Redesigning a minibinder against a DnaA C-terminal domain protein

The starting design is a 63-residue minibinder that lays two helices against its target, a Rhodospirillales protein containing the C-terminal domain of the chromosomal replication initiator DnaA.

Target: MSFALAEIRTTAPLRYKVSDPFVAEVIATVAAEFGLSEREMMVHSRDHRIWKPRMAAMYYARLLTSCSLPELGRVFGGRSHTTVLRAFRRCREMIDADEMWAGRMDRLLVKLVEKIVTPRG

Starting binder: MGPPLRRHLRHAEAVMEYFRAKLREGGDSEAVERRMRTVIRNLDQYVRETEREDAARRRRAAA

Here is the predicted structure of the unmutated complex.
Amino acid sequence: MSFALAEIRTTAPLRYKVSDPFVAEVIATVAAEFGLSEREMMVHSRDHRIWKPRMAAMYYARLLTSCSLPELGRVFGGRSHTTVLRAFRRCREMIDADEMWAGRMDRLLVKLVEKIVTPRG
Amino acid sequence: MGPPLRRHLRHAEAVMEYFRAKLREGGDSEAVERRMRTVIRNLDQYVRETEREDAARRRRAAA
Repeated sequence: MSFALAEIRTTAPLRYKVSDPFVAEVIATVAAEFGLSEREMMVHSRDHRIWKPRMAAMYYARLLTSCSLPELGRVFGGRSHTTVLRAFRRCREMIDADEMWAGRMDRLLVKLVEKIVTPRG
Repeated sequence: MGPPLRRHLRHAEAVMEYFRAKLREGGDSEAVERRMRTVIRNLDQYVRETEREDAARRRRAAA
């Protein structure tokens, strides 16, 4: 029954977890860009192939969505709002300092804005 | 964007220019405008928070 499945609790209640459901599009888009599953991206890992994509997702989630910082912390694997703040600042600094990273972020922006302009129903 | 936002987030100017370009191309302008307002609010909050942190750092360094 679809209603019974909707009541199955996973990590958090889906309907009440986020103020702006576009955060799901941000996460999905970034994970796909870097060849990760969304679950892999949320793992606490010092592997740059994991934390850099997560940082990019936090950056665009904070920039493009109306989710609060504590809410974003919860969305990103139960992290603190301070973690989201640091990720945003670091990502900005990397955009300024690393041309290849800036190019990757530009590609993500194009994809995300296209989802805004042509939303799926 | 005003001067304080430009000082803190050069990439944000590029983001806003891309949104403006999308508005000129047509499409769902209301959805794009709503998202642009969200971005502006988020950047304003970031600037205010950053300036608060900078002020706190200066007080600690002066002590």

Binder residues V15, Y18, F19, V39 and L43 cover a hydrophobic patch that includes target L63, L64, L109 and V113. Nearby, binder N42 hydrogen-bonds to the target backbone, and binder Y46 rests against target F88. All structures and binding effects described here come from computation, and none is an experimental finding. Each step makes replacements in the template, the best design so far.

Step 1. Binder T38 lies against target T65 and S66. What follows from T to I at position 38?

Result: Predicted binding is improved, and this becomes the template. I38 touches the same pair and may cover their loop better. Elsewhere, binder Y46 gains contact with target R89, and binder R57 no longer crowds that like charge.

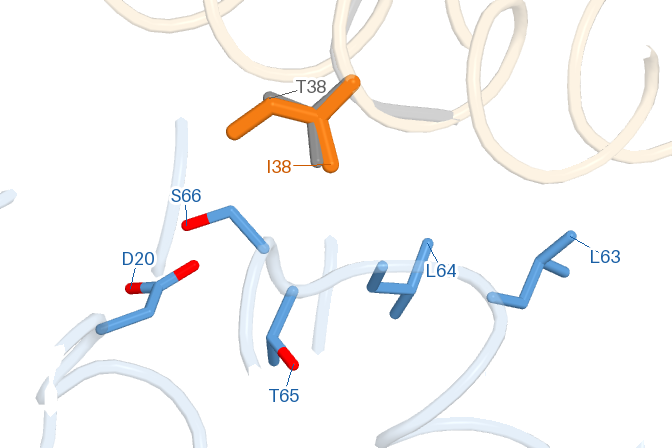
T to I at position 38 near target T65 and S66, with the old side chain gray, the new one orange and target residues blue. Only one of the repeated predictions is pictured each time, with dashes for its possible hydrogen bonds; a bond that most other predictions lack is treated as absent in the text.

Step 2. Binder Y46 touches target R62, F88 and R89 and hydrogen-bonds to R92, while binder E53 pairs with target R89. What about Y to R at position 46 with E to W at position 53?

Result: Computed binding falls sharply, with no reliable pose, so the template stays. Adding a positive charge and removing a negative one beside several target arginines probably causes repulsion.

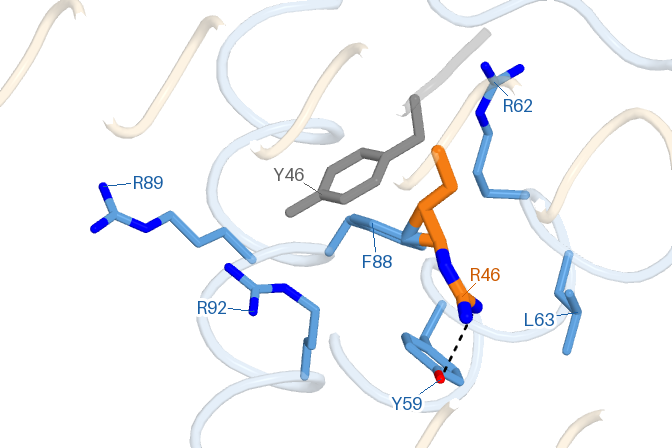
Y to R at position 46 among target R62, F88, R89 and R92.

Step 3. Binder F19 contacts target L64, V113 and I116, and binder D28 grazes V117. Binder R35 forms a salt bridge with target D20, touches F22 and I116, and hydrogen-bonds to the L64 backbone. How do F to L at position 19, D to K at position 28 and R to W at position 35 fare together?

Result: The predicted effect is strongly positive, and all three enter the template. Local contacts do not explain it: L19 and K28 only brush the target, and W35 rests on target F22. The binder shifts, however, bringing its L5 onto target R92 and I95 and bonding its G2 backbone to D96, while its H11 leaves Y59 and Y60. This new seating may account for the gain.

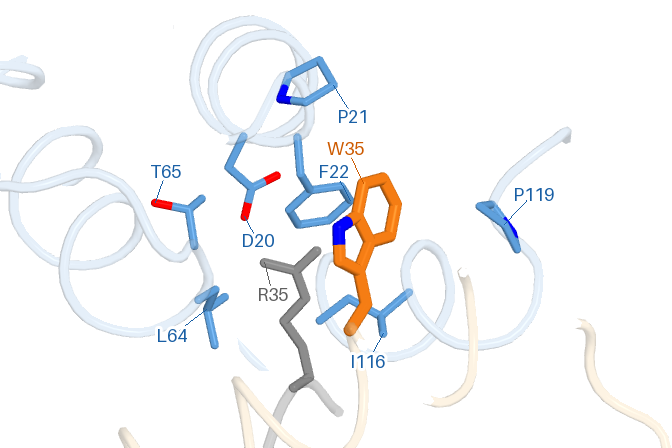
R to W at position 35 near target D20, F22 and I116.

Step 4. Binder P4 touches target E99, and binder N42 hydrogen-bonds to the backbone of L63 and T65. Binder Y46 now hydrogen-bonds to target Y59 and nestles among Y59, L63, F88 and R92. What comes of P to W at position 4, N to D at position 42 and Y to M at position 46?

Result: Predicted binding is greatly reduced, and no dependable pose emerges. Aspartate cannot donate hydrogen bonds as asparagine does, and methionine lacks a ring; either could contribute.

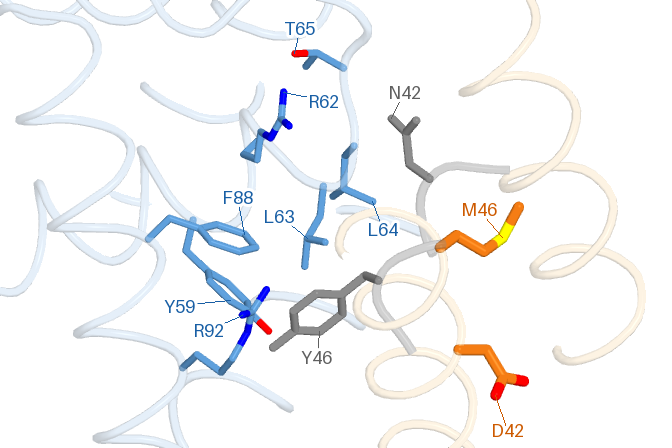
Y to M at position 46 and N to D at position 42, with target Y59, L63, T65 and F88.

Step 5. Binder Y46 bonds to target Y59 through its hydroxyl. What does Y to F at position 46 do?

Result: Predicted binding is essentially unchanged, and the template keeps tyrosine. F46 has the same neighbours without the hydrogen bond, suggesting that the ring matters more than the hydroxyl.

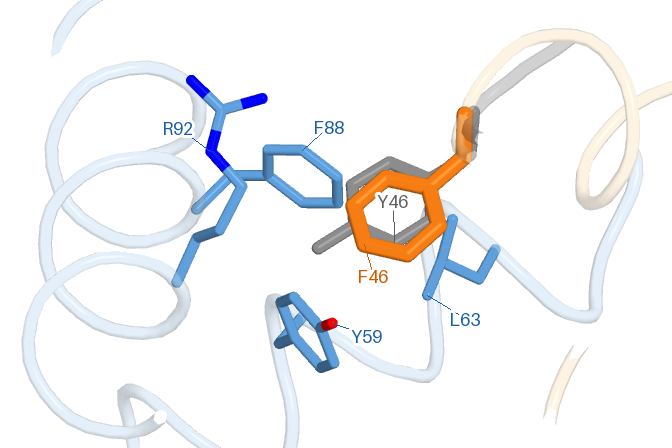
Y to F at position 46 beside target Y59, L63, F88 and R92.

Step 6. Binder K28 skims target V117, and binder Y46 sits between Y59 and F88. What happens with K to H at position 28 and Y to G at position 46?

Result: By the model, this variant is far less likely to bind, and its placement is uncertain. Losing the whole ring at 46 is the likelier cause, though the replacements are not separated.

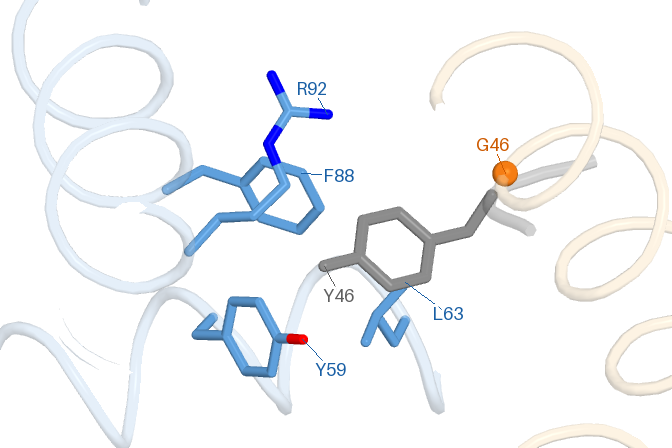
Y to G at position 46, overlaid on the earlier pose, with target Y59, L63, F88 and R92.

Step 7. Binder P4 meets target E99, and binder T50 hydrogen-bonds to target R92. How about P to N at position 4 with T to E at position 50?

Result: Computed binding drops steeply, leaving no trustworthy pose to explain why. Proline may help set the start of the first helix, or glutamate may fit poorly despite its complementary charge.

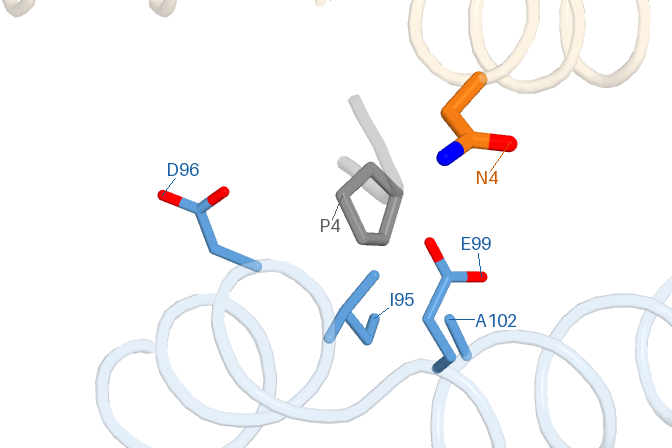
P to N at position 4, overlaid on the earlier pose, near target D96 and E99.

Step 8. Binder L5 lies on target R92, I95 and D96. What is the effect of L to R at position 5?

Result: This replacement is expected to reduce affinity greatly. R5 finds no stable partner, and the hydrogen bonds from binder G2 to target D96 and binder H8 to target Y59 disappear. Leucine seems to anchor this end of the helix.

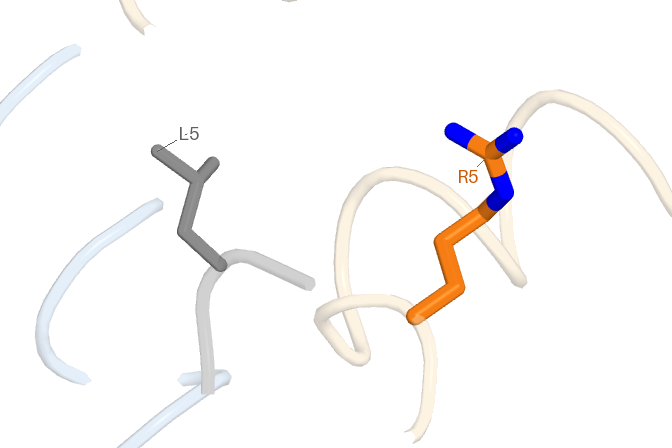
L to R at position 5, with the old binder overlaid on the new pose.

Step 9. Binder Y18 covers target V113 and V117. What does Y to I at position 18 bring?

Result: The predicted effect is strongly negative, with no convincing pose. Isoleucine is hydrophobic, but its short, branched side chain probably cannot span both valines and may suit the helix less well.

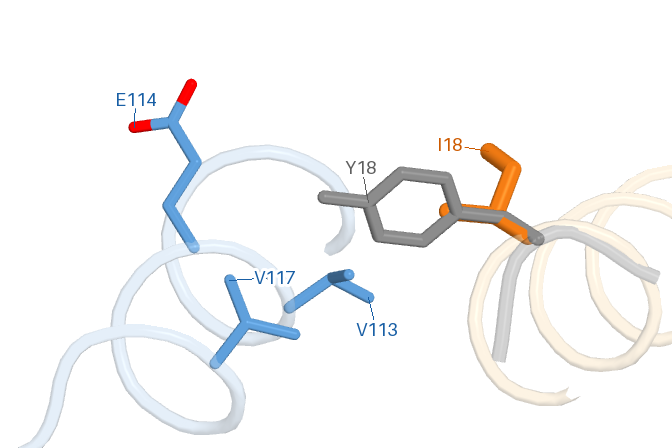
Y to I at position 18 near target V113, E114 and V117.

Step 10. Binder L19 only brushes target V113 and V117, and binder W35 rests on target F22. What follows from L to F at position 19 and W to Q at position 35?

Result: Computed binding goes up, and both join the template. F19 presses against target V113, I116 and V117. Q35 touches target F22 and I116 and hydrogen-bonds to D20 and the L64 backbone. Fuller hydrophobic packing and the added polar bonds may both help.

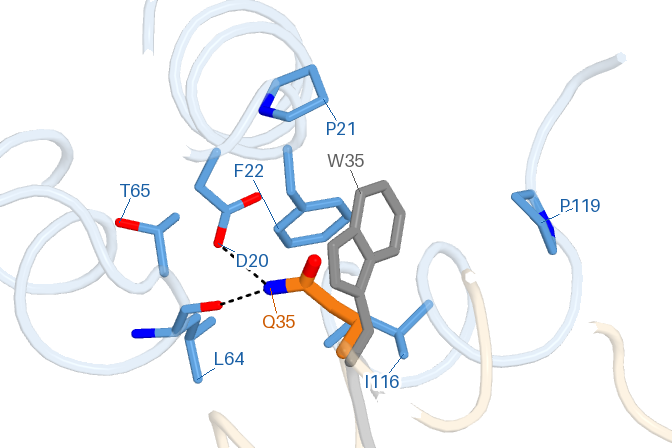
W to Q at position 35 among target D20, F22, L64 and I116.

Step 11. Binder R7 makes a salt bridge with target E99. How does R to Y at position 7 fare?

Result: Predicted binding holds about level, so the template stays. Y7 leans on target D106, and binder H11 reaches target L109, perhaps offsetting the lost charge pair.

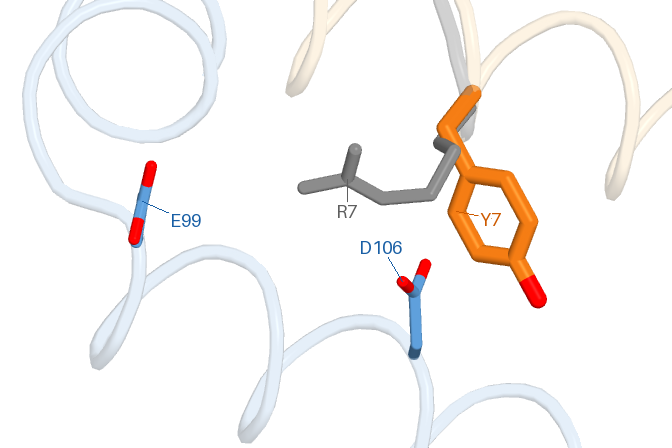
R to Y at position 7 with target E99 and D106.

Step 12. Binder R7 pairs with target E99, binder H11 touches D106, and binder I38 covers T65 and S66. What about R to K at position 7, H to I at position 11 and I to S at position 38?

Result: The predicted effect is roughly neutral, and none is kept. I11 still meets target D106, K7 and S38 make only glancing contact, and binder Q35 loses its bond to D20. These positions appear tolerant in this template.

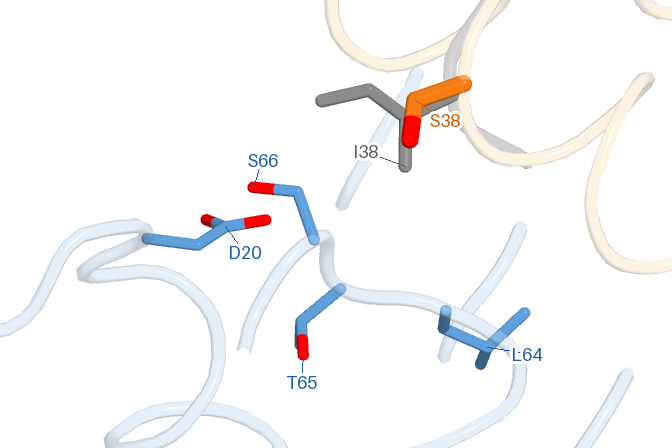
I to S at position 38 near target T65 and S66.

Step 13. Binder V15 contacts target L109 and V113, binder N42 bonds to the L63 and T65 backbone, and binder E53 pairs with R92. What comes of V to I at position 15, N to W at position 42 and E to H at position 53?

Result: Modelled binding is much weaker, and the binder cannot be placed with confidence. Bulky tryptophan in asparagine's close backbone contact is a plausible cause, although the other replacements may contribute.

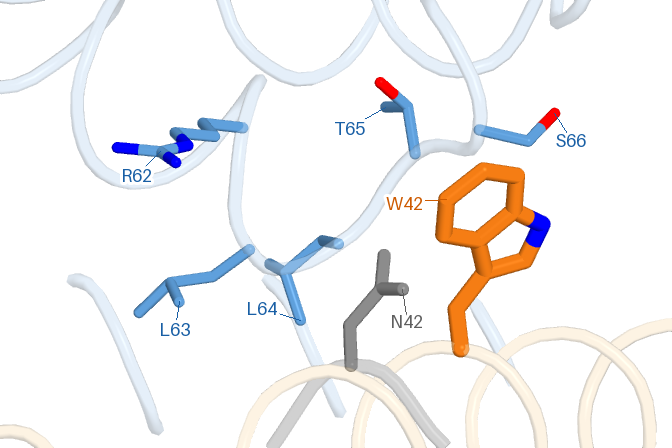
N to W at position 42 beside target R62 through S66.

Step 14. Binder H11 touches target D106, binder Y18 covers V113 and V117, and binder Y46 bonds to Y59. What happens with H to K at position 11, Y to L at position 18 and Y to F at position 46?

Result: Computed binding hardly moves, and the template stands. K11 stays on target D106, and F46 on L63, F88 and R92. L18 only grazes target V113, but binder K22 now reaches V117 and may compensate. A ring at 18 thus seems dispensable in this combination.

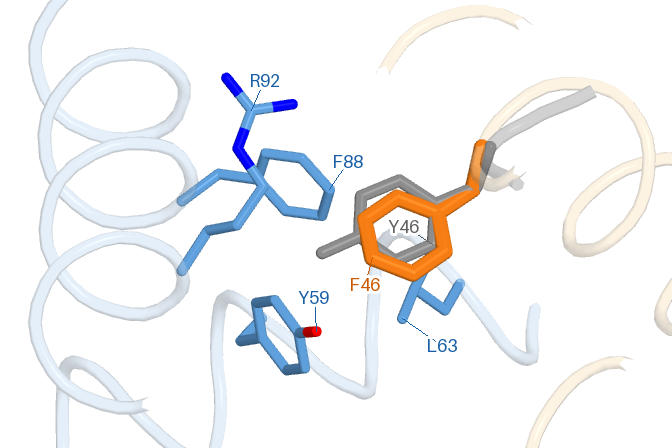
Y to F at position 46 among target Y59, L63, F88 and R92.

Step 15. Binder L5 sits on target R92, I95 and D96, and binder Y18 on V113 and V117. How do L to W at position 5 and Y to M at position 18 fare?

Result: Predicted binding is reduced. W5 keeps leucine's partners, but M18 scarcely reaches target V113, and binder T50 loses its bond to R92. Binder K22 again meets V117. Extra bulk at 5 or thinner packing at 18 could be responsible.

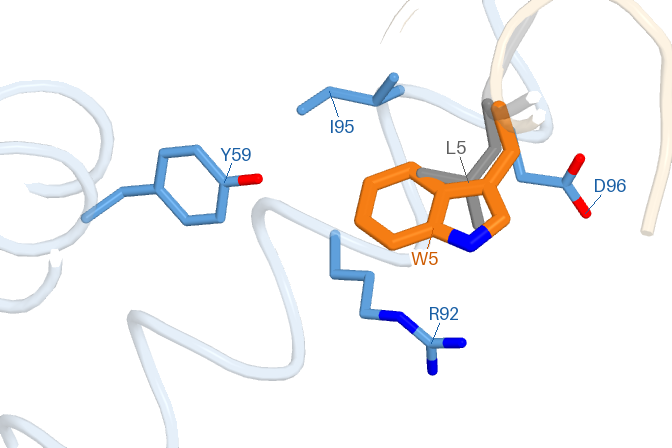
L to W at position 5 near target R92, I95 and D96.

Step 16. Binder K28 skims target V117, binder Q35 bonds to D20 and the L64 backbone, and binder I38 covers T65 and S66. What about K to V at position 28, Q to R at position 35 and I to N at position 38?

Result: By the model, binding is about as likely as before, and the template is retained. R35 forms a salt bridge with target D20 and still touches F22 and I116. This, with binder M36 reaching V117, may balance the weaker contacts of V28 and N38.

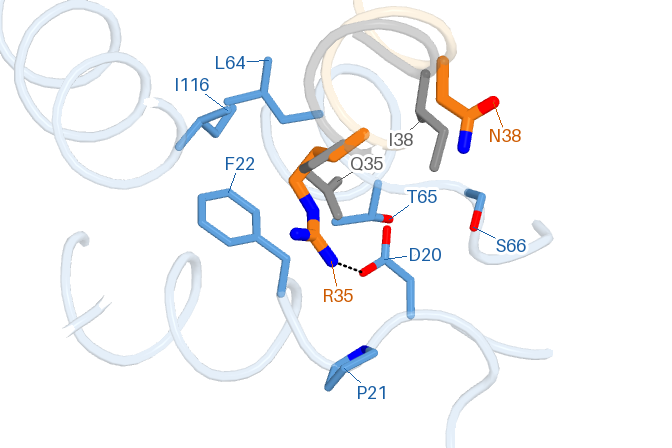
Q to R at position 35 and I to N at position 38, with target D20, F22, S66 and I116.

The best design overall is the template from step 10, with predicted binding far better than at the start. Its net replacements are D to K at position 28, R to Q at position 35 and T to I at position 38.

Final binder: MGPPLRRHLRHAEAVMEYFRAKLREGGKSEAVERQMRIVIRNLDQYVRETEREDAARRRRAAA

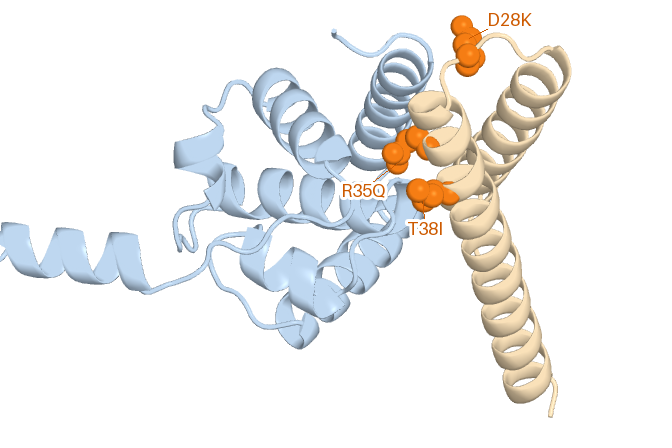
The final complex, with the target pale blue, the binder pale orange and side chains that differ from the start as orange spheres.

The predictions favor a binder with hydrophobic anchors on both helices. On the first, these are leucine at 5 against target I95, and V15, Y18 and F19 over the target surface from L109 to V117. On the second, they favor tyrosine or phenylalanine at 46 beside target L63 and F88. Polar contacts complete the fit: asparagine at 42 for the target backbone, and glutamine or arginine at 35 for target D20. Binder positions 7, 11, 28 and 38 appear flexible in the final design.

The predictions argue most directly against arginine at 5 and isoleucine at 18. Removing the ring at 46 or replacing binder P4, N42, T50 or E53 also looks risky, though that evidence comes only from combined replacements.